# Shaping a minibinder against a bacterial response regulatory domain

The starting design is a helical, 66-residue minibinder that lays its second and third helices against a bacterial response regulatory domain-containing protein.

Target sequence: MSKIYTVLLVDDDPDYLFHVAFYLRKAGFEVIAVESQAEAEQVIAKMKPDIAIFDLMMESDDSGFILCYKLKRKYPEVPVILATAVSRETGITFGLSGGQDRDWIRADLYLEKGVRPEQMELEIRKLLKI

Starting binder: NEFRELFDEIKRFISSGKYSISDLIRELNKVINFIIKNAKEISDEEFEQLLKLLRELKRFIREMAQ

Backbone model:
Amino acid sequence: MSKIYTVLLVDDDPDYLFHVAFYLRKAGFEVIAVESQAEAEQVIAKMKPDIAIFDLMMESDDSGFILCYKLKRKYPEVPVILATAVSRETGITFGLSGGQDRDWIRADLYLEKGVRPEQMELEIRKLLKI
Amino acid sequence: NEFRELFDEIKRFISSGKYSISDLIRELNKVINFIIKNAKEISDEEFEQLLKLLRELKRFIREMAQ
Repeated sequence: MSKIYTVLLVDDDPDYLFHVAFYLRKAGFEVIAVESQAEAEQVIAKMKPDIAIFDLMMESDDSGFILCYKLKRKYPEVPVILATAVSRETGITFGLSGGQDRDWIRADLYLEKGVRPEQMELEIRKLLKI
Repeated sequence: NEFRELFDEIKRFISSGKYSISDLIRELNKVINFIIKNAKEISDEEFEQLLKLLRELKRFIREMAQ
């Protein structure tokens, strides 16, 4: 009996949340999609997700960092993807190439919010090692 | 200690005024990686100090992108 993996997806854009959550659910994930830092903190307090995806550009400039800190403090083994809309200026992705810190590096994944949901699924599966 | 060394390194980097967007992203990643690796051992006060650095790095990235 296969395990169903739970994704905590946090972004203040409801259309993005719906689109990504719909795709990931069709791919076999359980998705908890929330729109705010406060809602995400409530989820973290109540249960342990298998992976979390936080938007760096939420309500406050700090929300993604704060959520990452709080999640890792409580569940250090849960990988984190940090997503952002600043892709046009960099071309450089956080930790995608793998590095010296392989146990966590994919958790710092810079991900264009315009990437296809298929790419998101691929990165999730890499971090979960499935 | 590792926190003070990282904090001082990033502050010196920012003060230099000589960096690319790629350099800023690399430094941002160092702070994020430190938080991820050491979250249980970082005090709330230390996290607040790192958060200030993250805000500065993110602000500079946005400004240089335009």

All structures and binding changes here are computed predictions, unconfirmed by measurement. Residues belong to the binder unless marked as the target's.

Ile32, Ile35, Phe47, Leu51 and Leu54 cover a hydrophobic patch around target Phe65, Ile66 and Tyr69. On one side, the end of helix 2 and the following loop meet target Lys72, Arg73 and Pro76. On the other, Arg55, Lys58 and Arg62 face the acidic target residues Asp61 and Asp62. Each round makes its substitutions in the best design so far.

## The central patch and its borders

Round 1. Would the variant with p.Arg26Met and p.Leu54Tyr bind better or worse than the starting design?

Result: Better, by prediction. Leu54 touches only target Phe65, whereas Tyr54 also reaches target Leu56 and Asp62. The binder shifts, bringing Val31, Ile35 and Phe47 onto target Phe65, while Lys58 leaves that ring and Asp44 loses its hydrogen bond to target Tyr69. Position 26 has no stable contact either way, so the larger aromatic side chain is the likelier cause, though it is not tested alone. Both substitutions carry forward.

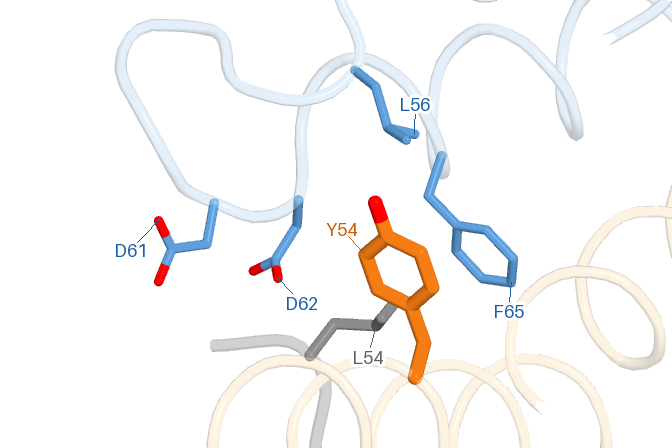
The p.Leu54Tyr site, with the old side chain gray, the new one orange, and target Leu56, Asp61, Asp62 and Phe65 blue. Only one of the repeated predictions is pictured each time, with dashes for its possible hydrogen bonds; the text goes by what most predictions agree on, which may be fewer bonds.

Round 2. Hypothetically, would p.Ser22Thr, p.Asn33Gly and p.Ala65Glu make binding worse or better?

Result: Worse, as modelled. Previously without stable contacts, these positions now graze target Ile92, Arg106 and Thr90 respectively, while Phe47 and Leu51 lose target Ile66. Glycine may loosen helix 2, and glutamate may sit poorly near target Glu89. The round 1 design stays.

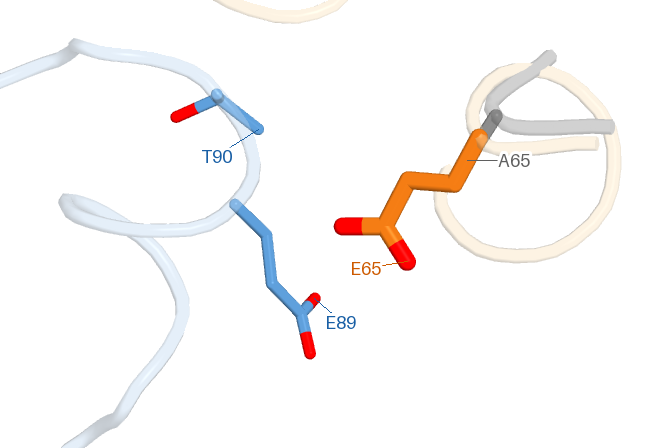
The p.Ala65Glu site beside target Glu89 and Thr90, with the old binder overlaid on the new pose.

Round 3. Do p.Asp44Leu and p.Phe47Met reduce binding?

Result: Yes, predicted binding falls sharply, and the binder cannot be placed reliably. Asp44 only brushes target Tyr69, but Phe47 lies against target Phe65, Ile66 and Tyr69. Flexible methionine probably cannot replace that broad ring.

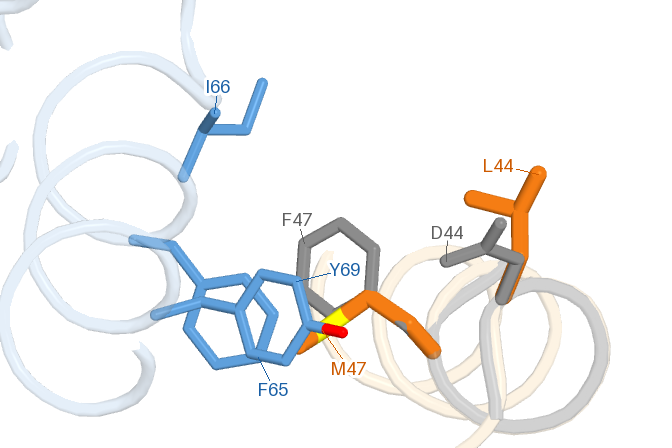
Substitutions p.Phe47Met and p.Asp44Leu on the earlier pose, with target Phe65, Ile66 and Tyr69.

Round 4. Is the variant with p.Ile25Leu and p.Arg55Asn worse at binding than the best design so far?

Result: Yes, it is predicted to be far worse, with no dependable placement. Ile25 has no stable contact in the round 1 design, while Arg55 forms a salt bridge with target Asp62. Short, neutral asparagine cannot keep that pairing, a plausible cause of the drop.

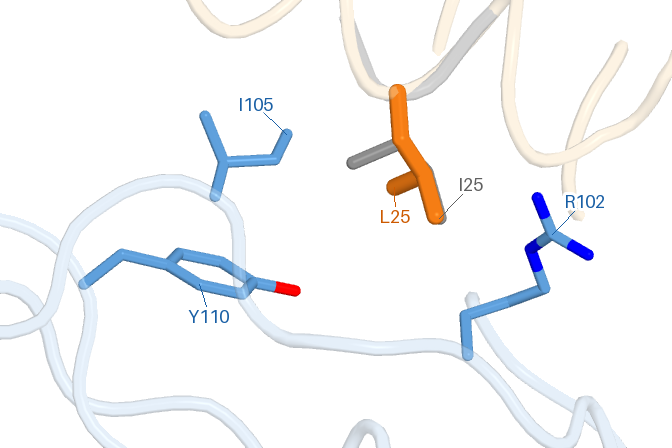
Substitution p.Ile25Leu on the earlier pose, with target Arg102, Ile105 and Tyr110.

Round 5. In which direction do p.Ile25Met and p.Leu51Phe shift affinity?

Result: Downward; predicted affinity drops steeply, and the binding position becomes uncertain. Leu51 fits against target Asp62, Phe65 and Ile66, where a rigid phenyl ring may be too bulky. Ile25 has no lasting contact to lose, although its replacement could contribute.

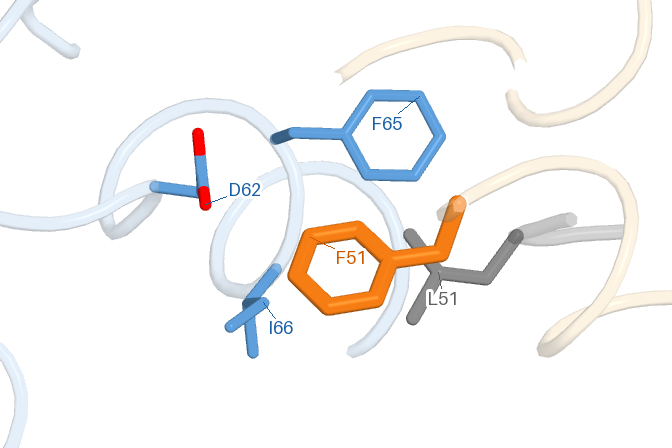
The p.Leu51Phe site with target Asp62, Phe65 and Ile66.

## The helix turn and the neighbouring core

Round 6. Would p.Asn29His, p.Ala39Asp and p.Asp44Ile be worth keeping for binding?

Result: No, computed binding declines greatly, and no clear complex emerges. Asn29 and Asp44 make only glancing contacts, but Ala39 nestles among target Tyr69, Lys72 and Arg73, its backbone hydrogen-bonded to that arginine. Despite the positive charges nearby, aspartate may be too large and polar for this niche.

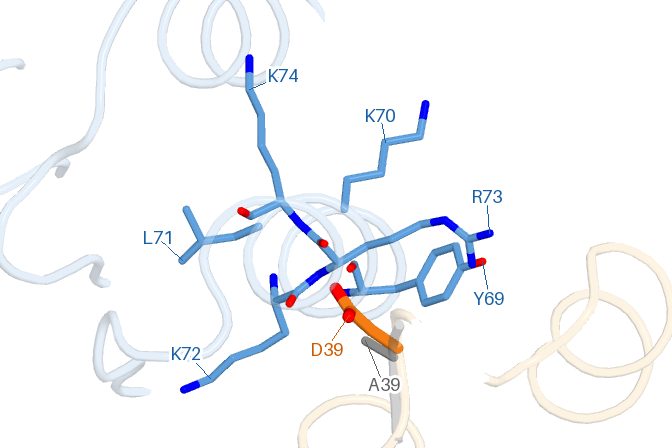
Substitution p.Ala39Asp on the earlier pose, near target Tyr69, Lys72 and Arg73.

Round 7. Would the variant with p.Ala39Lys and p.Arg62Asn bind better or worse than the best design so far?

Result: Far worse, by prediction, with no settled pose. Lysine puts a long, positive side chain where alanine meets target Lys72 and Arg73, and asparagine gives up Arg62's salt bridge to target Asp61. Either change could be responsible.

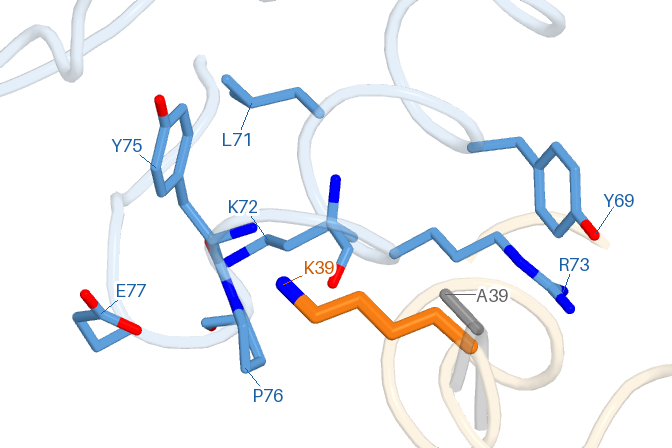
Substitution p.Ala39Lys on the earlier pose, near target Tyr69, Lys72, Arg73 and Pro76.

Round 8. Would p.Ile35Asp, p.Lys40Leu and p.Phe47Met make binding worse or better?

Result: Much worse in the model, which cannot position the binder confidently. Ile35 covers target Phe65 and Tyr69, where burying aspartate's charge is probably costly. Phe47's ring also disappears, so the effect of replacing Lys40, against target Arg73 and Pro76, cannot be separated.

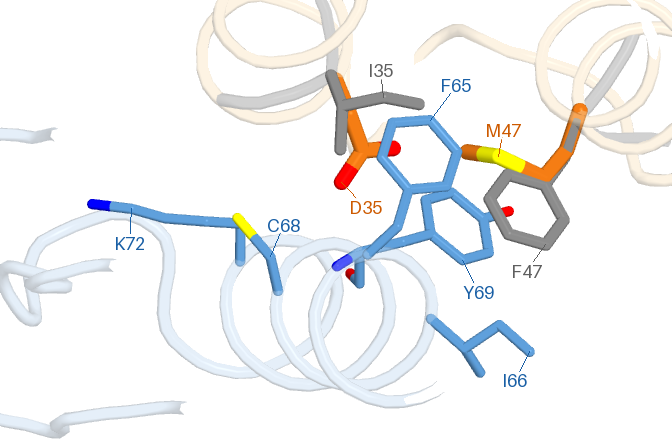
Substitutions p.Phe47Met and p.Ile35Asp on the earlier pose, near target Phe65, Ile66 and Tyr69.

Round 9. Do p.Ile35Pro, p.Phe47Met and p.Lys58Asn reduce binding?

Result: Yes, a large loss is predicted, and the pose is unresolved. Proline probably distorts helix 2 over the hydrophobic patch, while methionine again removes the ring at 47. Asparagine may also be too short to copy Lys58, which touches target Met57 and hydrogen-bonds to the backbone of target Asp61.

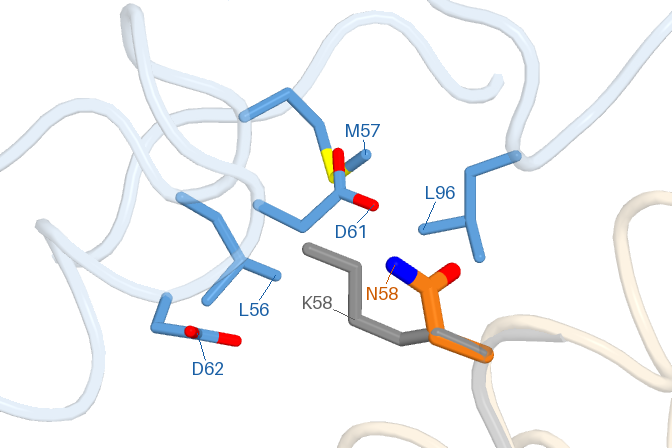
Substitution p.Lys58Asn on the earlier pose, near target Met57, Asp61 and Asp62.

Round 10. Is the variant with p.Ser22Val, p.Met26Glu and p.Leu51Trp worse at binding than the best design so far?

Result: Yes, far worse as computed, without a reliable placement. Of the replaced residues, only Leu51 has stable contacts, with target Asp62, Phe65 and Ile66. Together with round 5, this suggests that its space suits leucine better than an aromatic ring.

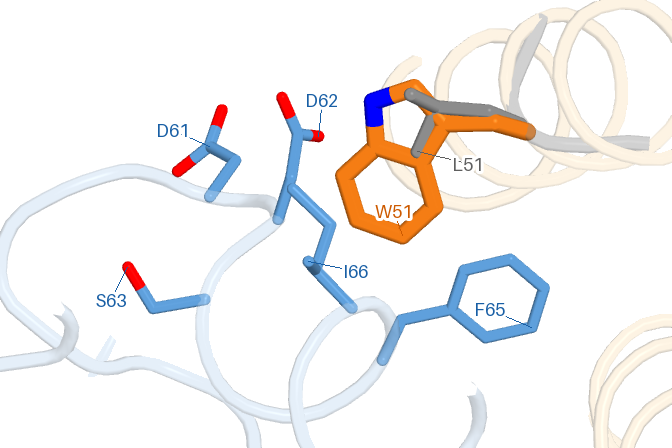
Substitution p.Leu51Trp on the earlier pose, near target Asp62, Phe65 and Ile66.

Round 11. Which way do p.Ile32Trp and p.Phe47Ile shift affinity?

Result: Downward; a large drop is expected, and the binder's position is unclear. Tryptophan may overfill Ile32's place against target Phe65 and Leu82, while isoleucine may cover less of the patch than Phe47. Hydrophobic character seems insufficient without a matching shape.

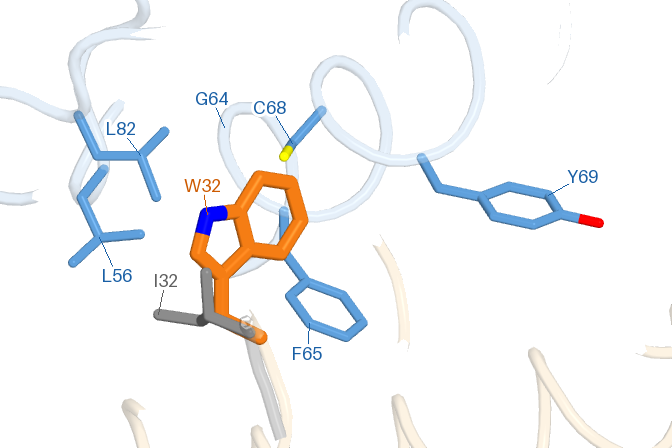
Substitution p.Ile32Trp on the earlier pose, near target Leu56, Phe65 and Leu82.

Round 12. Would p.Ile21Leu and p.Ile32Val be worth keeping?

Result: Not especially; predicted binding barely changes. Leu21 gains contact with target Thr90 and Ile92. Val32 keeps target Phe65 and trades target Leu82 for Leu56, whose backbone gains a hydrogen bond from Tyr54. A smaller branched residue seems tolerated at 32, but the new contacts bring no clear benefit, and the round 1 design stays.

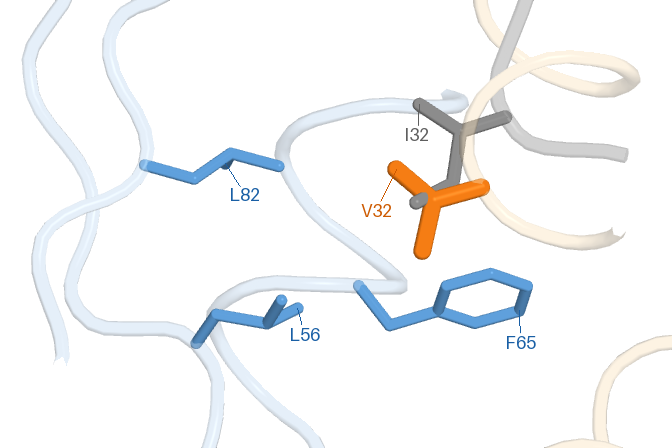
The p.Ile32Val site with target Leu56, Phe65 and Leu82.

## The end of helix 3 and the flank of helix 2

Round 13. Would the variant with p.Ile61Asn and p.Ala65Asn bind better or worse than the best design so far?

Result: Far worse, by prediction. Position 61 has no stable contact before or after, Asn65 newly grazes target Glu89 and Thr90, and Ile36 gains target Ala107. These contacts do not explain the loss. Asparagine is a poor helix former, so the end of helix 3 may be destabilized.

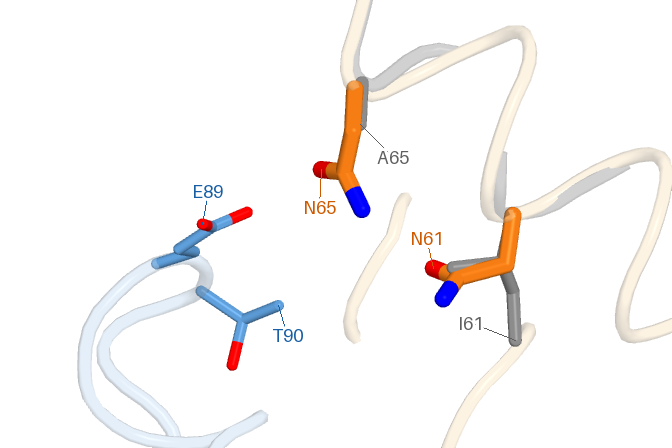
Substitutions p.Ala65Asn and p.Ile61Asn near target Glu89 and Thr90, with the old binder overlaid on the new pose.

Round 14. Hypothetically, would p.Asn33Asp and p.Ile61Leu make binding worse or better?

Result: Much worse, as modelled. Position 33 remains without stable contact, Leu61 and Ala65 gain target Thr90, and Ile32 and Tyr54 add interactions with target Leu56. Those gains leave the decline unexplained: more contacts need not mean a better design.

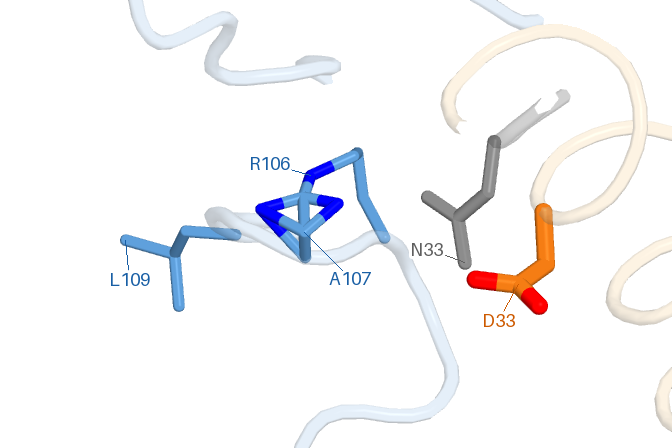
The p.Asn33Asp site with target Arg106, Ala107 and Leu109.

Round 15. Do p.Ile36Leu, p.Ile42Ala and p.Ile61Leu reduce binding?

Result: Yes, predicted binding drops heavily, with no trustworthy pose. Ile36 touches target Cys68, and Ile42 rests on target Tyr69 while its backbone hydrogen-bonds to target Tyr69 and Arg73. Alanine may leave this loop poorly supported, though Leu61, shared with round 14, is also suspect.

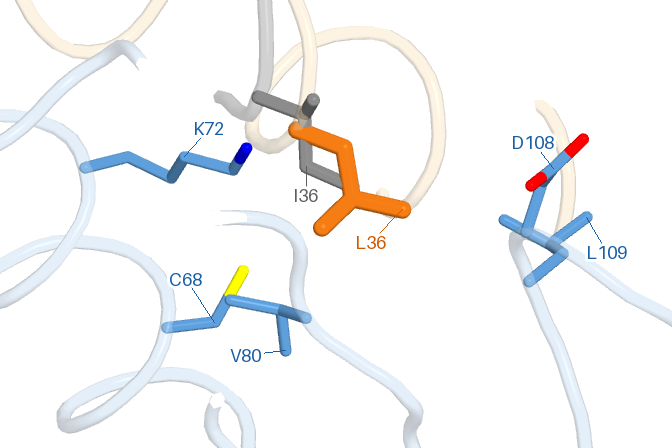
The p.Ile36Leu site near target Cys68, Lys72 and Val80.

Round 16. Is the variant with p.Ala39Asn and p.Ile61Lys worse at binding than the best design so far?

Result: Yes, it is computed to be far worse, and its placement is uncertain. Acidic, basic and neutral replacements for Ala39 all accompany large losses, suggesting limited room beside target Tyr69, Lys72 and Arg73. None is tested alone, however, and replacing Ile61 also repeatedly accompanies losses despite its lack of stable contacts.

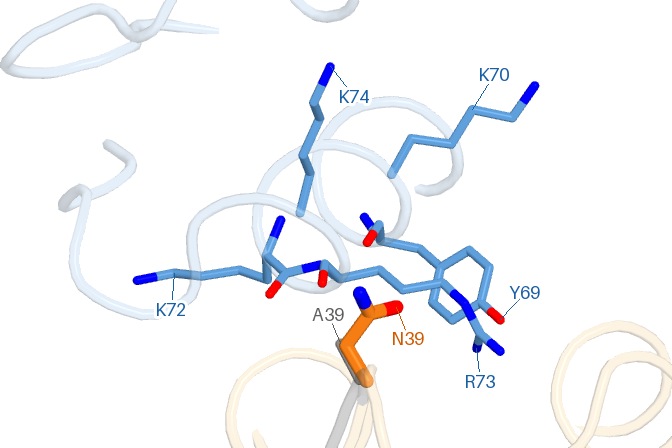
Substitution p.Ala39Asn on the earlier pose, near target Tyr69, Lys72 and Arg73.

Round 17. In which direction do p.Asn29Phe and p.Ala65Leu shift affinity?

Result: Upward; predicted affinity rises. Asn29 merely skims target Ile105, whereas Phe29 lies against target Leu96 and Tyr110. Leu65 reaches target Thr90, which alanine does not steadily touch. Met26 also gains target Phe94, Ile32 gains target Leu56, and Asn33 hydrogen-bonds to target Tyr110. The larger nonpolar side chains probably extend the buried surface, though their shares are unknown. Both carry forward.

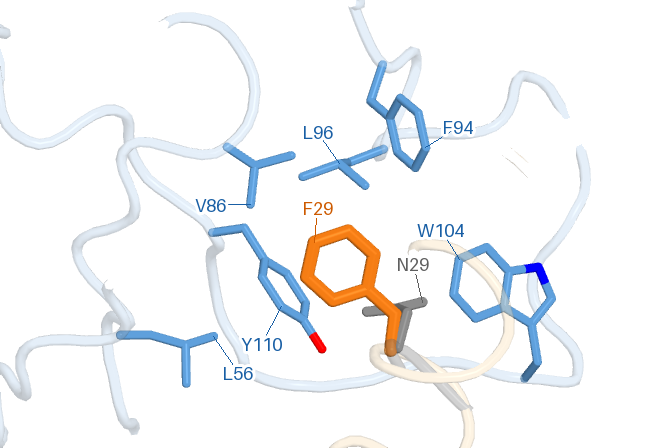
Substitution p.Asn29Phe near target Phe94, Leu96 and Tyr110, with the old binder overlaid on the new pose.

## The tips of helix 2 and the acidic loop

Round 18. Would p.Ile21Leu, p.Ser22Glu and p.Lys40Thr be worth keeping?

Result: Yes, predicted binding improves. Leu21 retains target Thr90 and Ile92, Glu22 adds target Ile92 to serine's contact with target Phe94, and Thr40 retains target Arg73 and Pro76. Ile36 loses target Lys72, and Ile42 loses its backbone hydrogen bond to target Tyr69. The contacts alone hardly explain the gain, but removing lysine may ease repulsion from target Lys72 and Arg73. All three carry forward.

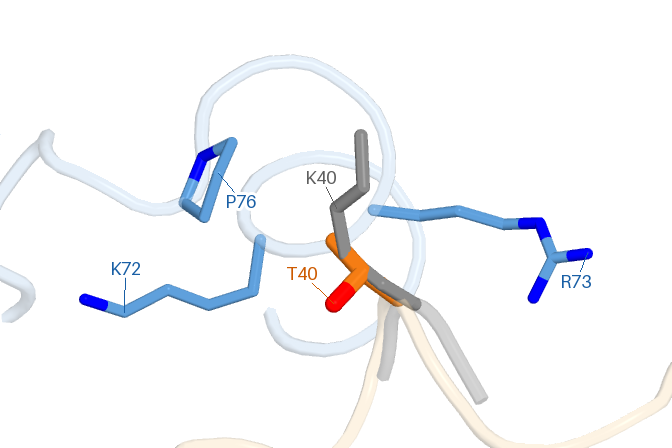
The p.Lys40Thr site with target Lys72, Arg73 and Pro76.

Round 19. Would the variant with p.Ile32Thr, p.Ser43Thr and p.Lys58Met bind better or worse than the best design so far?

Result: Neither; predicted binding is about the same. Thr32 keeps target Phe65 but loses target Leu56 and Tyr110, and position 43 still grazes target Tyr69. Met58 exchanges lysine's polar bonds to target Asp61 and Asp62 for packing against target Met57 and Asp61. New salt bridges, from Asp44 to target Arg73 and Arg62 to target Asp61, may compensate. These substitutions are not kept.

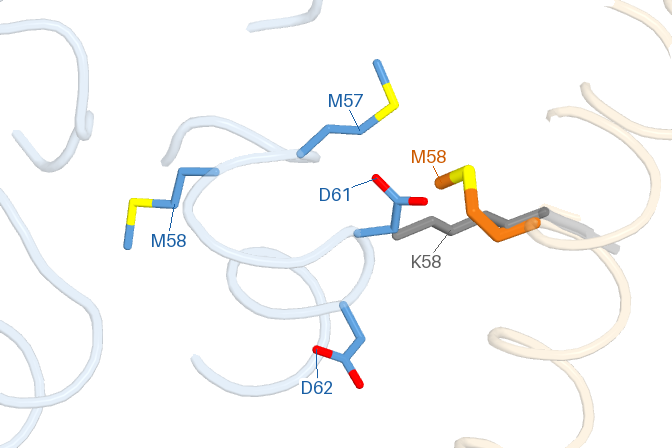
The p.Lys58Met site with target Met57, Met58, Asp61 and Asp62.

## The whole interface

The best design overall comes from round 18 and is predicted to bind far better than the start, with a confidently modelled interface. It carries p.Ile21Leu, p.Ser22Glu, p.Arg26Met, p.Asn29Phe, p.Lys40Thr, p.Leu54Tyr and p.Ala65Leu.

Final binder: NEFRELFDEIKRFISSGKYSLEDLIMELFKVINFIIKNATEISDEEFEQLLKLYRELKRFIREMLQ

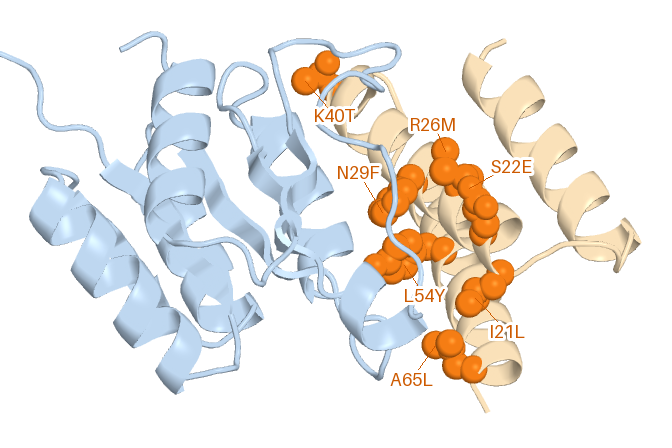
The final complex, with the target pale blue, the binder pale orange and side chains that differ from the start as orange spheres.

The predictions favor a closely fitted hydrophobic centre over target Phe65, Ile66 and Tyr69: aromatic Phe47 and Tyr54, aliphatic Ile35 and Leu51, and a modest branched residue at 32. Beside target Arg73, they favor small Ala39, uncharged Thr40 and Ile42 in the loop. Basic Arg55 and Arg62 suit the target's acidic loop, while the charge at 58 appears replaceable. At the edges, Phe29 against target Tyr110 and Leu65 against target Thr90 extend the nonpolar surface, with Asn33 and Ile61 best retained.

The predictions disfavor large rings at 32 or 51, charge or proline at 35, larger residues at 39 and loss of the ring at 47. Because every round combines substitutions, each of these preferences is an inference.